# Nanobody variants against a peptidyl-prolyl isomerase

The target was a peptidyl-prolyl cis-trans isomerase from a candidate division Zixibacteria bacterium.

Target sequence: MNVDCHYTLWLADSTGLVKGDKIDSSHDRPGSFKCQIGVRLILGWSEGMIGMKEGGTRRLLVPWKLGYGERGAGGAIPGKTNLIFEIDFLKAM

Starting nanobody, numbered sequentially like the target: QVQLQESGGGLVQAGGSLRLSCTYSGQTYSITAVGWFRQAPGKERETVATIMRANGYTQYADAVKGRFTISRDNAKDTVYLEMNSLKPEDTAVYYCASMKISPYVDPDINWGQGTQVTVSS

Modelled complex:
């Protein structure tokens, strides 16, 4: 399933419940984020977007095991970092 | 697409210092982080230091903590690596890279050409 959305990403604290630093947002770039569910996305996204409806907004609490794992991302995000996303589902495509 | 160019490499005595520069251009609004990586002969490329574009948050490899400092000048689209107390084991080709970190598992990475740093004893 192909989707069109916006998102914002924060690092979360060790509990996974409290937003830390904002890392990325599609709102800060031209256009929206278009992706295919289950294709190269972190597991927290592929699982967390199931059942979203057009025009809906969902907050995802992504434990690090469903995020970038023990390895982290590019050396810039440490391993075992919990994440929080907020996703605006624009439409299914 | 992002293009990166390193400069400042060279030969230095152990205990000395160097400052590397990396200038980047192109679609720079897509960059989430910029970093320095290095590869010594016969070894895998490894992360040295990274800096997040939005908030300036830094990460360092354990081997360089306290000796190396990454910084940025957003007005010049430039990232620096100040290398102090250099050791022969710091000898490597140093690469600058830009990274787009996103909901995808793997970041999109663009690499510079590399600059040689050689630390003599």
């Amino acid at each position: 399933m192909n989707v069109d959305c916006h998102y914002t990403l924060w690092l979360a604290d060790s509990t996974g419940l409290v937003k830390g630093d904002k890392i990325d947002s599609s709102h800060d770039r031209p256009g929206s984020f278009k992706c295919q569910i289950g294709v190269r996305l972190i597991l927290g996204w592929s699982e967390g977007m199931i059942g979203m409806k057009e025009g809906g907004t969902r907050r995802l609490l992504v434990p690090w095991k469903l995020g970038y794992g023990e390895r982290g991302a590019g050396g810039a995000i440490p391993g075992k970092t919990n994440l929080i996303f907020e996703i605006d589902f624009l439409k299914a495509m | 697409q992002v293009q990166l160019q390193e400069s400042g490499g060279g030969l230095v005595q152990a205990g000395g210092s160097l400052r590397l520069s990396c200038t980047y251009s192109g679609q720079t609004y897509s960059i989430t982080a910029v970093g320095w990586f290095r590869q010594a002969p016969g070894k895998e490329r490894e992360t040295v230091a990274t800096i997040m574009r939005a908030n300036g948050y830094t990460q360092y490899a354990d081997a360089v903590k306290g000796r190396f400092t990454i910084s940025r000048d957003n007005a010049k689209d430039t990232v620096y690596l100040e290398m102090n107390s250099l050791k022969p084991e710091d000898t490597a080709v140093y690469y600058c890279a830009s990274m787009k970190i996103s909901p995808y598992v793997d970041p999109d990475i663009n690499w510079g050409q590399g600059t040689q740093v050689t630390v003599s004893s």

All structures and effects below came from computational prediction, not measurement, and real binding may differ.

## 1. Positions 29, 50, 99 and 102

The first variant changed the binder's tyrosine 29 to arginine, threonine 50 to glutamine, methionine 99 to serine and serine 102 to alanine. On the target, Tyr29 had touched Arg29 and Pro30, Thr50 Gly75 and Ala76, Met99 Gly74, and Ser102 Tyr68.

Modelled with the target, the variant was seemingly a far weaker binder than the starting design, which remained the reference. No reliable pose emerged. Placing arginine near the target's Arg29 may have caused repulsion.

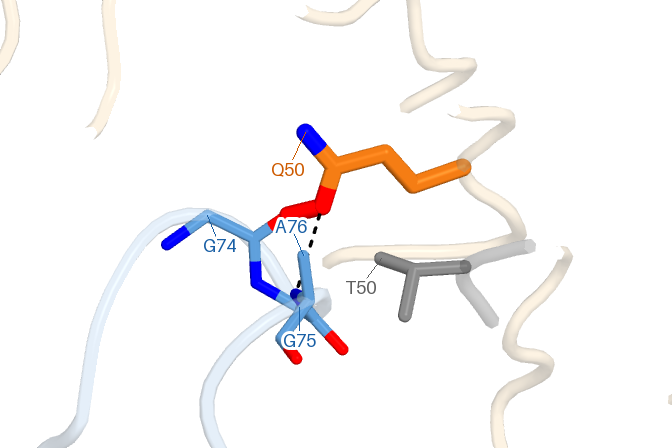
Threonine 50 to glutamine beside target Gly74, Gly75 and Ala76, with the old side chain gray, the new one orange and the target blue. In every panel, a dashed line is a polar contact in that particular model; the text goes by what most predictions agree on, which may be fewer bonds.

## 2. Positions 54, 104 and 107

This variant changed alanine 54 to serine, tyrosine 104 to phenylalanine and proline 107 to asparagine. Tyr104, in CDR3, had rested against target Phe33, Arg40 and Leu41, while Ala54 and Pro107 grazed target Lys22 and Gly74, respectively.

Predicted binding strength fell far below the reference's. The binder could not be placed confidently; losing proline may have loosened CDR3, or the tyrosine hydroxyl may have mattered.

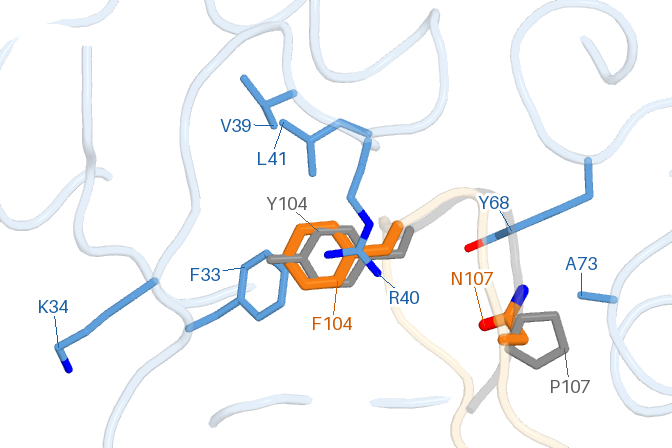
Tyrosine 104 to phenylalanine and proline 107 to asparagine, with target Phe33, Arg40, Leu41 and Ala73.

## 3. Positions 29, 33, 102 and 103

The changes were tyrosine 29 to tryptophan, alanine 33 to arginine, serine 102 to asparagine and proline 103 to asparagine. Ala33 had brushed target Ala76. Pro103 had nestled among target Tyr7, Phe33, Trp45 and Phe85, with a backbone hydrogen bond to Ile42.

Against the reference, the prediction was far weaker binding, with no dependable pose. Polar asparagine probably suited that aromatic pocket poorly, although its effect was not isolated.

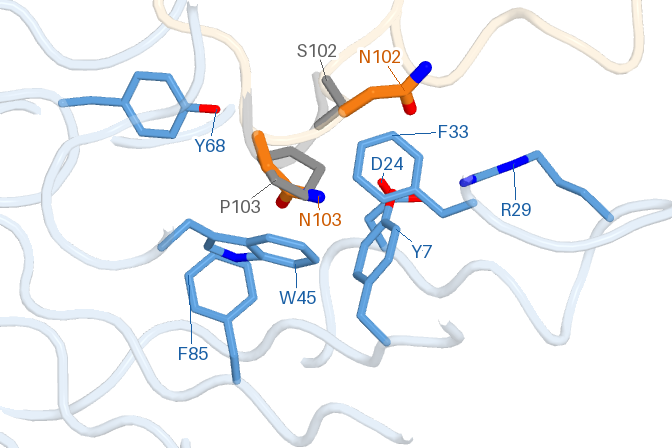
Proline 103 and serine 102 to asparagine, with target Tyr7, Phe33, Trp45, Tyr68 and Phe85.

## 4. Positions 57 and 101

Here the changes were tyrosine 57 to arginine and isoleucine 101 to threonine. Tyr57 had skimmed target Asp21, and Ile101 had lain against target Ala73 and Ile77.

Once both were introduced, the predicted interaction weakened. Arg57 formed a salt bridge with target Asp21, but Thr101 made only glancing contacts. The lost hydrophobic packing plausibly outweighed the new charge pair.

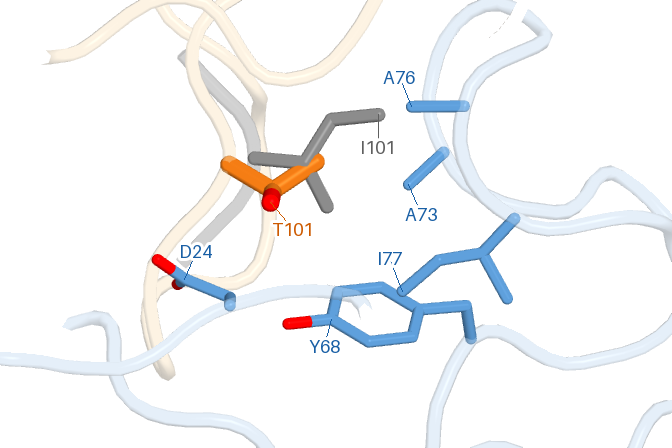
Isoleucine 101 to threonine, with target Ala73, Ala76 and Ile77.

## 5. Positions 50, 55, 104 and 105

This variant changed threonine 50 to valine, asparagine 55 to leucine, tyrosine 104 to serine and valine 105 to threonine. Thr50 had hydrogen-bonded to the target's Gly75 backbone, and Asn55 to its Asp21. Val105, next to Tyr104, had touched target Leu41 and Ile42 and paired backbones with Arg40.

The modelled variant appeared to be a much weaker binder, and its placement was uncertain. Removing hydrogen-bonding groups and an aromatic ring together may have cost too much.

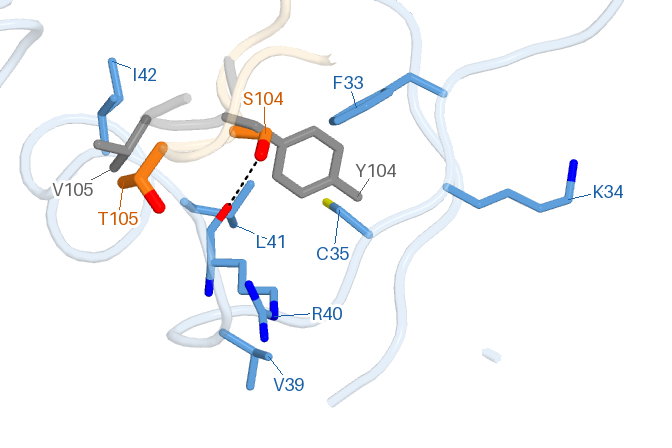
Tyrosine 104 to serine and valine 105 to threonine, with target Phe33, Arg40, Leu41 and Ile42.

## 6. Positions 59, 104 and 105

The changes were glutamine 59 to tyrosine, tyrosine 104 to leucine and valine 105 to leucine. Gln59 had touched target Pro78, while the other two lined the target's Arg40–Ile42 loop.

Expected binding strength was far lower than for the reference. No trustworthy pose was available to explain this, though hydrophobicity alone seemed insufficient along that loop.

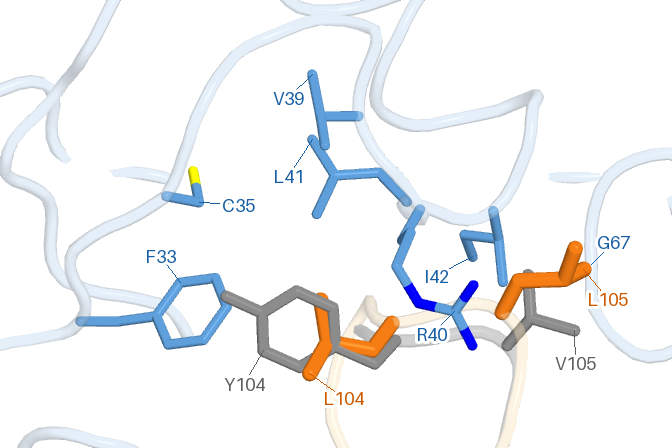
Tyrosine 104 and valine 105 to leucine, with target Phe33, Arg40, Leu41 and Ile42.

## 7. Positions 50, 52 and 101

This variant changed threonine 50 to lysine, methionine 52 to isoleucine and isoleucine 101 to tyrosine. All had touched the target's Ala73–Ile77 loop, and Met52 also reached target Ile23.

Compared with the reference, predicted binding was far weaker, without a settled pose. A long, charged lysine may have fitted badly where threonine met the target backbone.

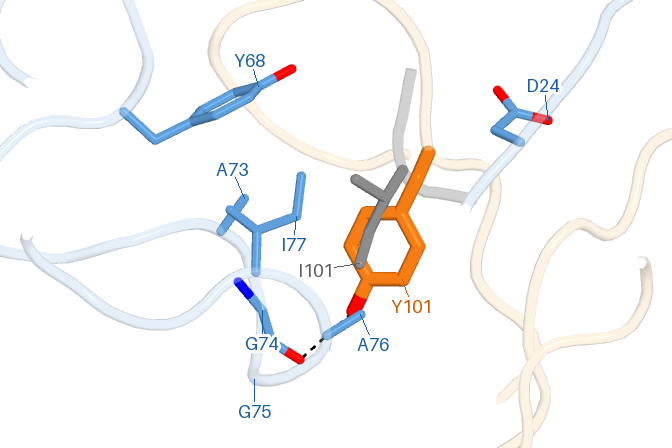
Isoleucine 101 to tyrosine, with target Tyr68 and the Ala73–Ile77 loop.

## 8. Positions 57 and 102–104

The changes were tyrosine 57 to phenylalanine, serine 102 to asparagine, proline 103 to glutamate and tyrosine 104 to phenylalanine. Tyr57 had been peripheral, Ser102's backbone had bonded to target Tyr68, and Pro103 and Tyr104 had both touched target Phe33.

With these introduced, the computed interaction weakened sharply and the pose became unreliable. Burying glutamate among aromatic rings was a likely contributor.

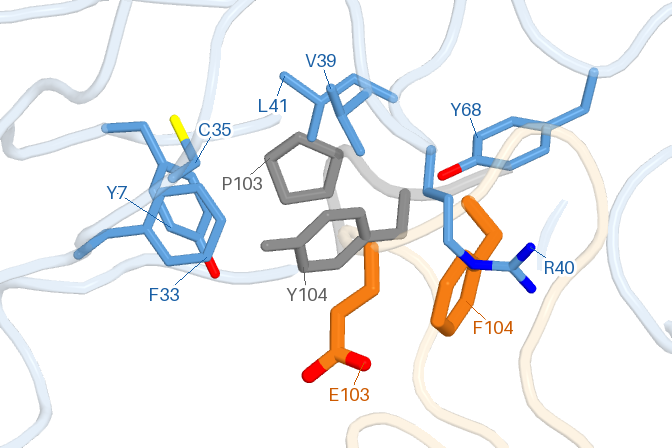
Tyrosine 104 to phenylalanine and proline 103 to glutamate, with target Tyr7, Phe33, Arg40 and Leu41.

## 9. Positions 57 and 99

This variant changed tyrosine 57 to glycine and methionine 99 to isoleucine. The old residues had grazed target Asp21 and rested on target Gly74, respectively.

In the modelled complex, it was seemingly a stronger binder, and it became the reference. Gly57 made no lasting contact, Ile99 still met target Gly74, and Ile101 gained target Ala76. The less flexible isoleucine may have steadied CDR3, but the changes were not separated.

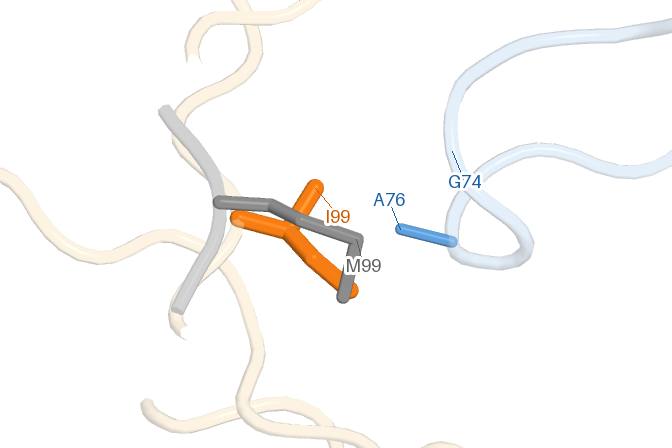
Methionine 99 to isoleucine, with target Gly74 and Ala76.

## 10. Positions 29, 30, 33 and 50

The changes were tyrosine 29 to histidine, serine 30 to threonine, alanine 33 to leucine and threonine 50 to isoleucine. Tyr29 had covered target Arg29 and Pro30, Ser30 and Ala33 had made marginal contacts, and Thr50 had bonded to target Gly75.

Predicted strength dropped well below the reference's, a large loss. His29 kept only target Pro30. Leu33 and Ile50 met target Ala76, but the hydrogen bonds to target Gly75 and Asp21 disappeared. Added bulk may have displaced CDR2.

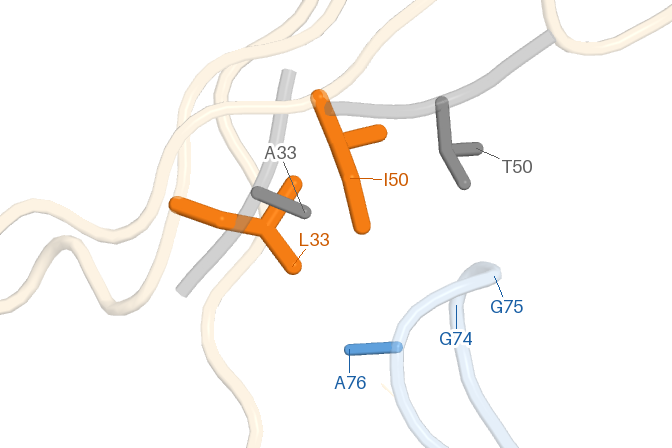
Threonine 50 to isoleucine and alanine 33 to leucine, with target Gly74, Gly75 and Ala76.

## 11. Positions 99, 101, 104 and 106

This variant changed isoleucine 99 to methionine, isoleucine 101 to tyrosine, tyrosine 104 to histidine and aspartate 106 to lysine. The isoleucines had touched the target's Ala73–Ile77 loop, Tyr104 its Phe33, Arg40 and Leu41, and Asp106 had formed a salt bridge with its Arg71.

Relative to the reference, binding was predicted to be far weaker. His104 kept the tyrosine's partners, and Tyr101 added hydrogen bonds to the target's Ala73 and Ala76 backbone. However, Met99 and Lys106 made no stable contact, and Thr50 lost its hydrogen bond. The charge reversal was a plausible cause.

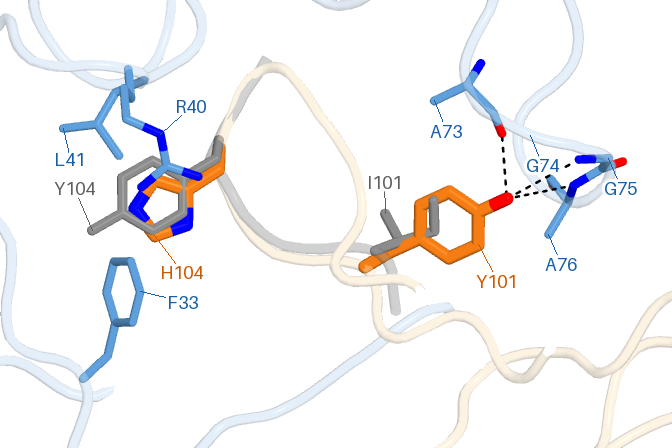
Isoleucine 101 to tyrosine and tyrosine 104 to histidine, with target Phe33, Arg40, Leu41, Ala73 and Ala76.

## 12. Positions 29 and 101

The changes were tyrosine 29 to tryptophan and isoleucine 101 to methionine. Tyr29 had touched target Arg29 and Pro30, and Ile101 target Ala73, Ala76 and Ile77.

Once they were made, the modelled interaction weakened. Both kept their partners and Met101 added target Tyr68, while Ile99 left target Gly74. These contacts did not clearly explain the decline.

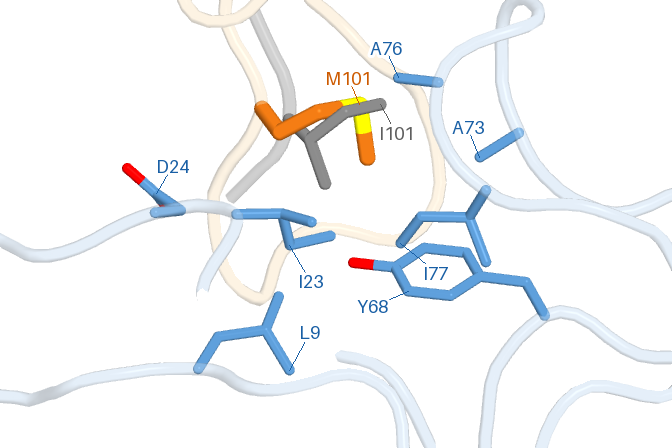
Isoleucine 101 to methionine, with target Tyr68, Ala73, Ala76 and Ile77.

## 13. Positions 59 and 103–105

This variant changed glutamine 59 to tyrosine, proline 103 to phenylalanine, tyrosine 104 to tryptophan and valine 105 to histidine. Gln59 had bonded to the target's Ala76 backbone and touched its Pro78; the others had occupied the aromatic pocket and its rim.

The variant was modelled as a far weaker binder, with no convincing pose. Larger side chains probably crowded the pocket, and losing proline may have altered the loop's shape.

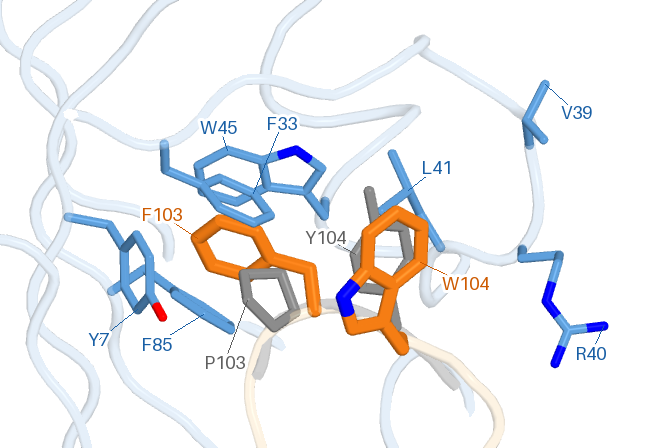
Proline 103 to phenylalanine and tyrosine 104 to tryptophan, with target Tyr7, Phe33, Trp45 and Phe85.

## 14. Positions 32, 104 and 109

The changes were threonine 32 to methionine, tyrosine 104 to tryptophan and isoleucine 109 to threonine. On the target, Thr32 had touched Ile23, Tyr104 Phe33, Arg40 and Leu41, and Ile109 had just reached Gly74.

Computed binding strength was lower than for the reference. Trp104 kept its partners and Met32 reached target Asp24, Ala76 and Ile77, but Thr109 made no steady contact. Gln59, Ile99 and Ile101 all lost packing along the target's Gly74–Pro78 stretch, suggesting a poorer fit there.

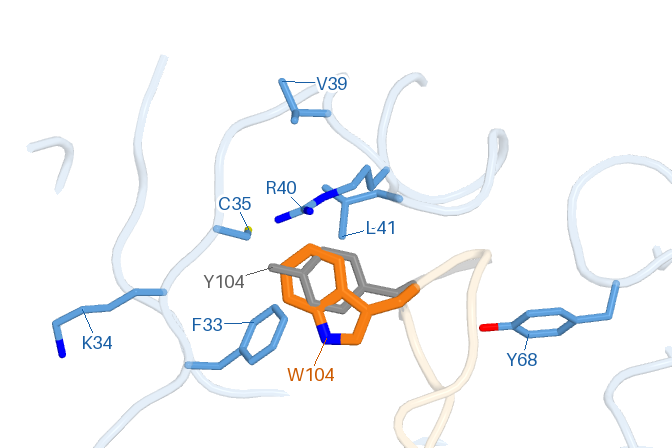
Tyrosine 104 to tryptophan, with target Phe33, Arg40, Leu41 and Tyr68.

## 15. Positions 32 and 33

This CDR1 variant changed threonine 32 to isoleucine and alanine 33 to tryptophan. Thr32 had rested on target Ile23, and Ala33 had brushed target Ala76.

Against the reference, predicted binding was weaker. Trp33 met both target residues and bonded to the Ile23 backbone, but Ile32 hardly made contact and Asn55 lost its bond to target Asp21. The large ring may have disturbed its neighbours.

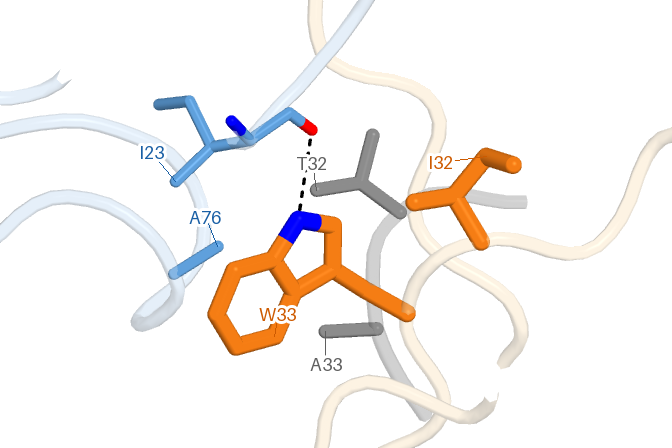
Alanine 33 to tryptophan and threonine 32 to isoleucine, with target Ile23 and Ala76.

## 16. Positions 52, 54 and 109

The changes were methionine 52 to valine, alanine 54 to isoleucine and isoleucine 109 to phenylalanine. Met52 had touched target Ile23 and Ala76, Ala54 had no lasting partner, and Ile109 had grazed target Gly74.

With these in place, the predicted interaction strengthened, making this the reference. Val52 kept target Ile23, Ile54 met target Lys22 and Ile23, and Phe109 lay against target Gly74. Asn55's hydrogen bond moved to the target's Lys22 backbone. Extra nonpolar packing at the edges probably helped.

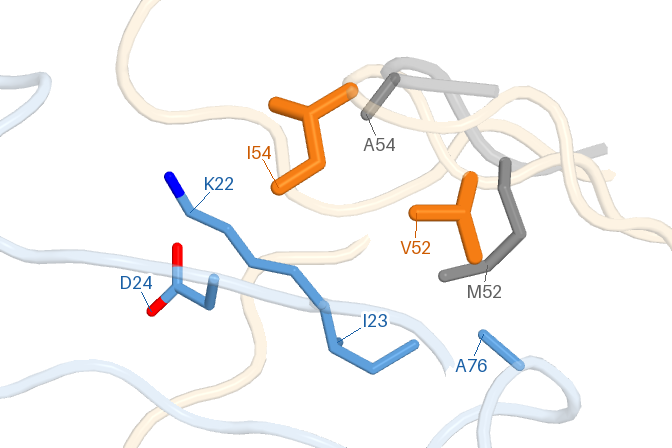
Methionine 52 to valine and alanine 54 to isoleucine, with target Lys22, Ile23, Asp24 and Ala76.

## 17. Positions 34, 55, 100 and 102

This variant changed valine 34 to methionine, asparagine 55 to serine, lysine 100 to leucine and serine 102 to threonine. Val34 and Lys100 had lacked steady contacts, Asn55 had met target Asp21 and Lys22, and Ser102's backbone had bonded to target Tyr68.

Modelled in the complex, it appeared a stronger binder and became the reference. Ser55 bonded to target Asp21, Thr32 gained a bond to target Asp24, and Thr102 kept the backbone bond. Met34 made no steady contact, and Leu100 brushed target Arg29. Removing a positive charge near that arginine may have contributed.

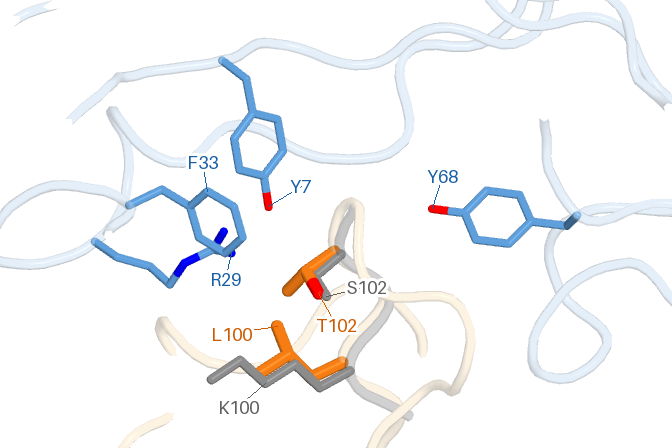
Serine 102 to threonine and lysine 100 to leucine, with target Tyr7, Arg29, Phe33 and Tyr68.

## 18. Positions 32 and 104

The changes were threonine 32 to arginine and tyrosine 104 to aspartate. Thr32 had touched target Ile23 and bonded to target Asp24, while Tyr104 had covered target Phe33, Arg40 and Leu41.

Predicted binding strength was far below the reference's. Arg32 and Asp104 formed salt bridges with target Asp24 and Arg40, respectively. However, Arg32 also approached target Arg29, and Asp104 lost target Phe33 and Leu41. Repulsion and lost packing probably outweighed the charge pairs.

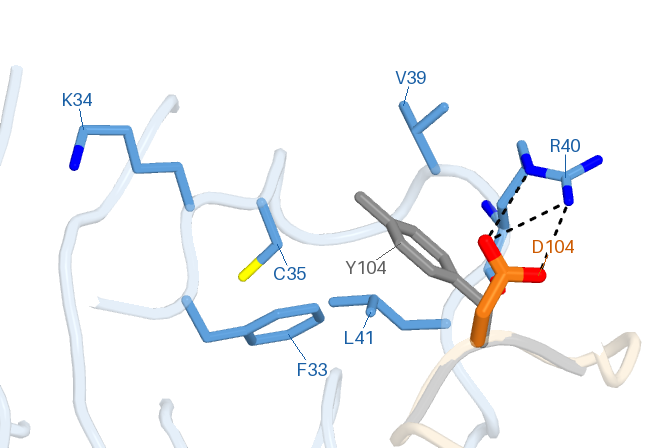
Tyrosine 104 to aspartate, with target Phe33, Arg40 and Leu41.

## Final design and what the predictions favored

Variant 17 was best overall, with a confidently modelled interface and far stronger predicted binding than the start. It combined the changes from variants 9, 16 and 17.

Final sequence: QVQLQESGGGLVQAGGSLRLSCTYSGQTYSITAMGWFRQAPGKERETVATIVRISGGTQYADAVKGRFTISRDNAKDTVYLEMNSLKPEDTAVYYCASILITPYVDPDFNWGQGTQVTVSS

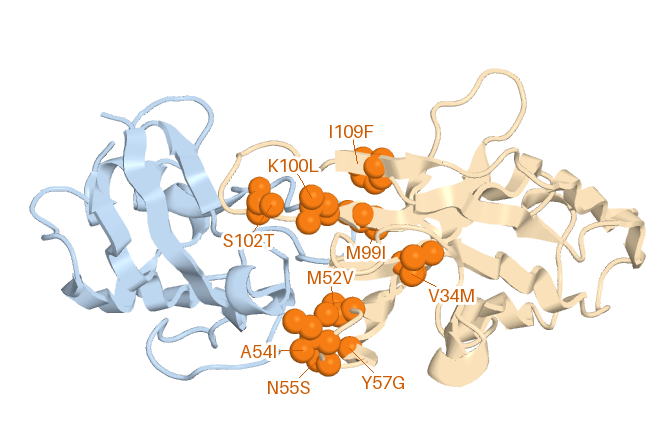
The final complex, with the target pale blue, the binder pale orange and side chains differing from the start as orange spheres.

Changes always came in groups, so preferences at individual positions remained inferences. The predictions favored a CDR3 with compact Pro103 in the target's aromatic pocket, Tyr104 across target Phe33, Arg40 and Leu41, and Val105 against target Ile42. Backbone hydrogen bonds to target Arg40, Ile42 and Tyr68 secured this segment.

Along the target's Ala73–Ile77 loop, they favored nonpolar Ile99, Ile101 and Phe109, with Thr50 bonding to the Gly75 backbone and Gln59 beside target Pro78. The target's Asp21–Asp24 stretch suited branched hydrophobic residues at binder positions 52 and 54, flanked by small hydroxyl side chains at 32 and 55. Binder Tyr29 covered target Arg29 and Pro30.

The predictions disfavored replacing Pro103, adding bulk at binder positions 33 or 50, reversing the charge of Asp106, and placing positive charge near target Arg29. Variants that traded hydrophobic packing for new salt bridges were also predicted to bind more weakly.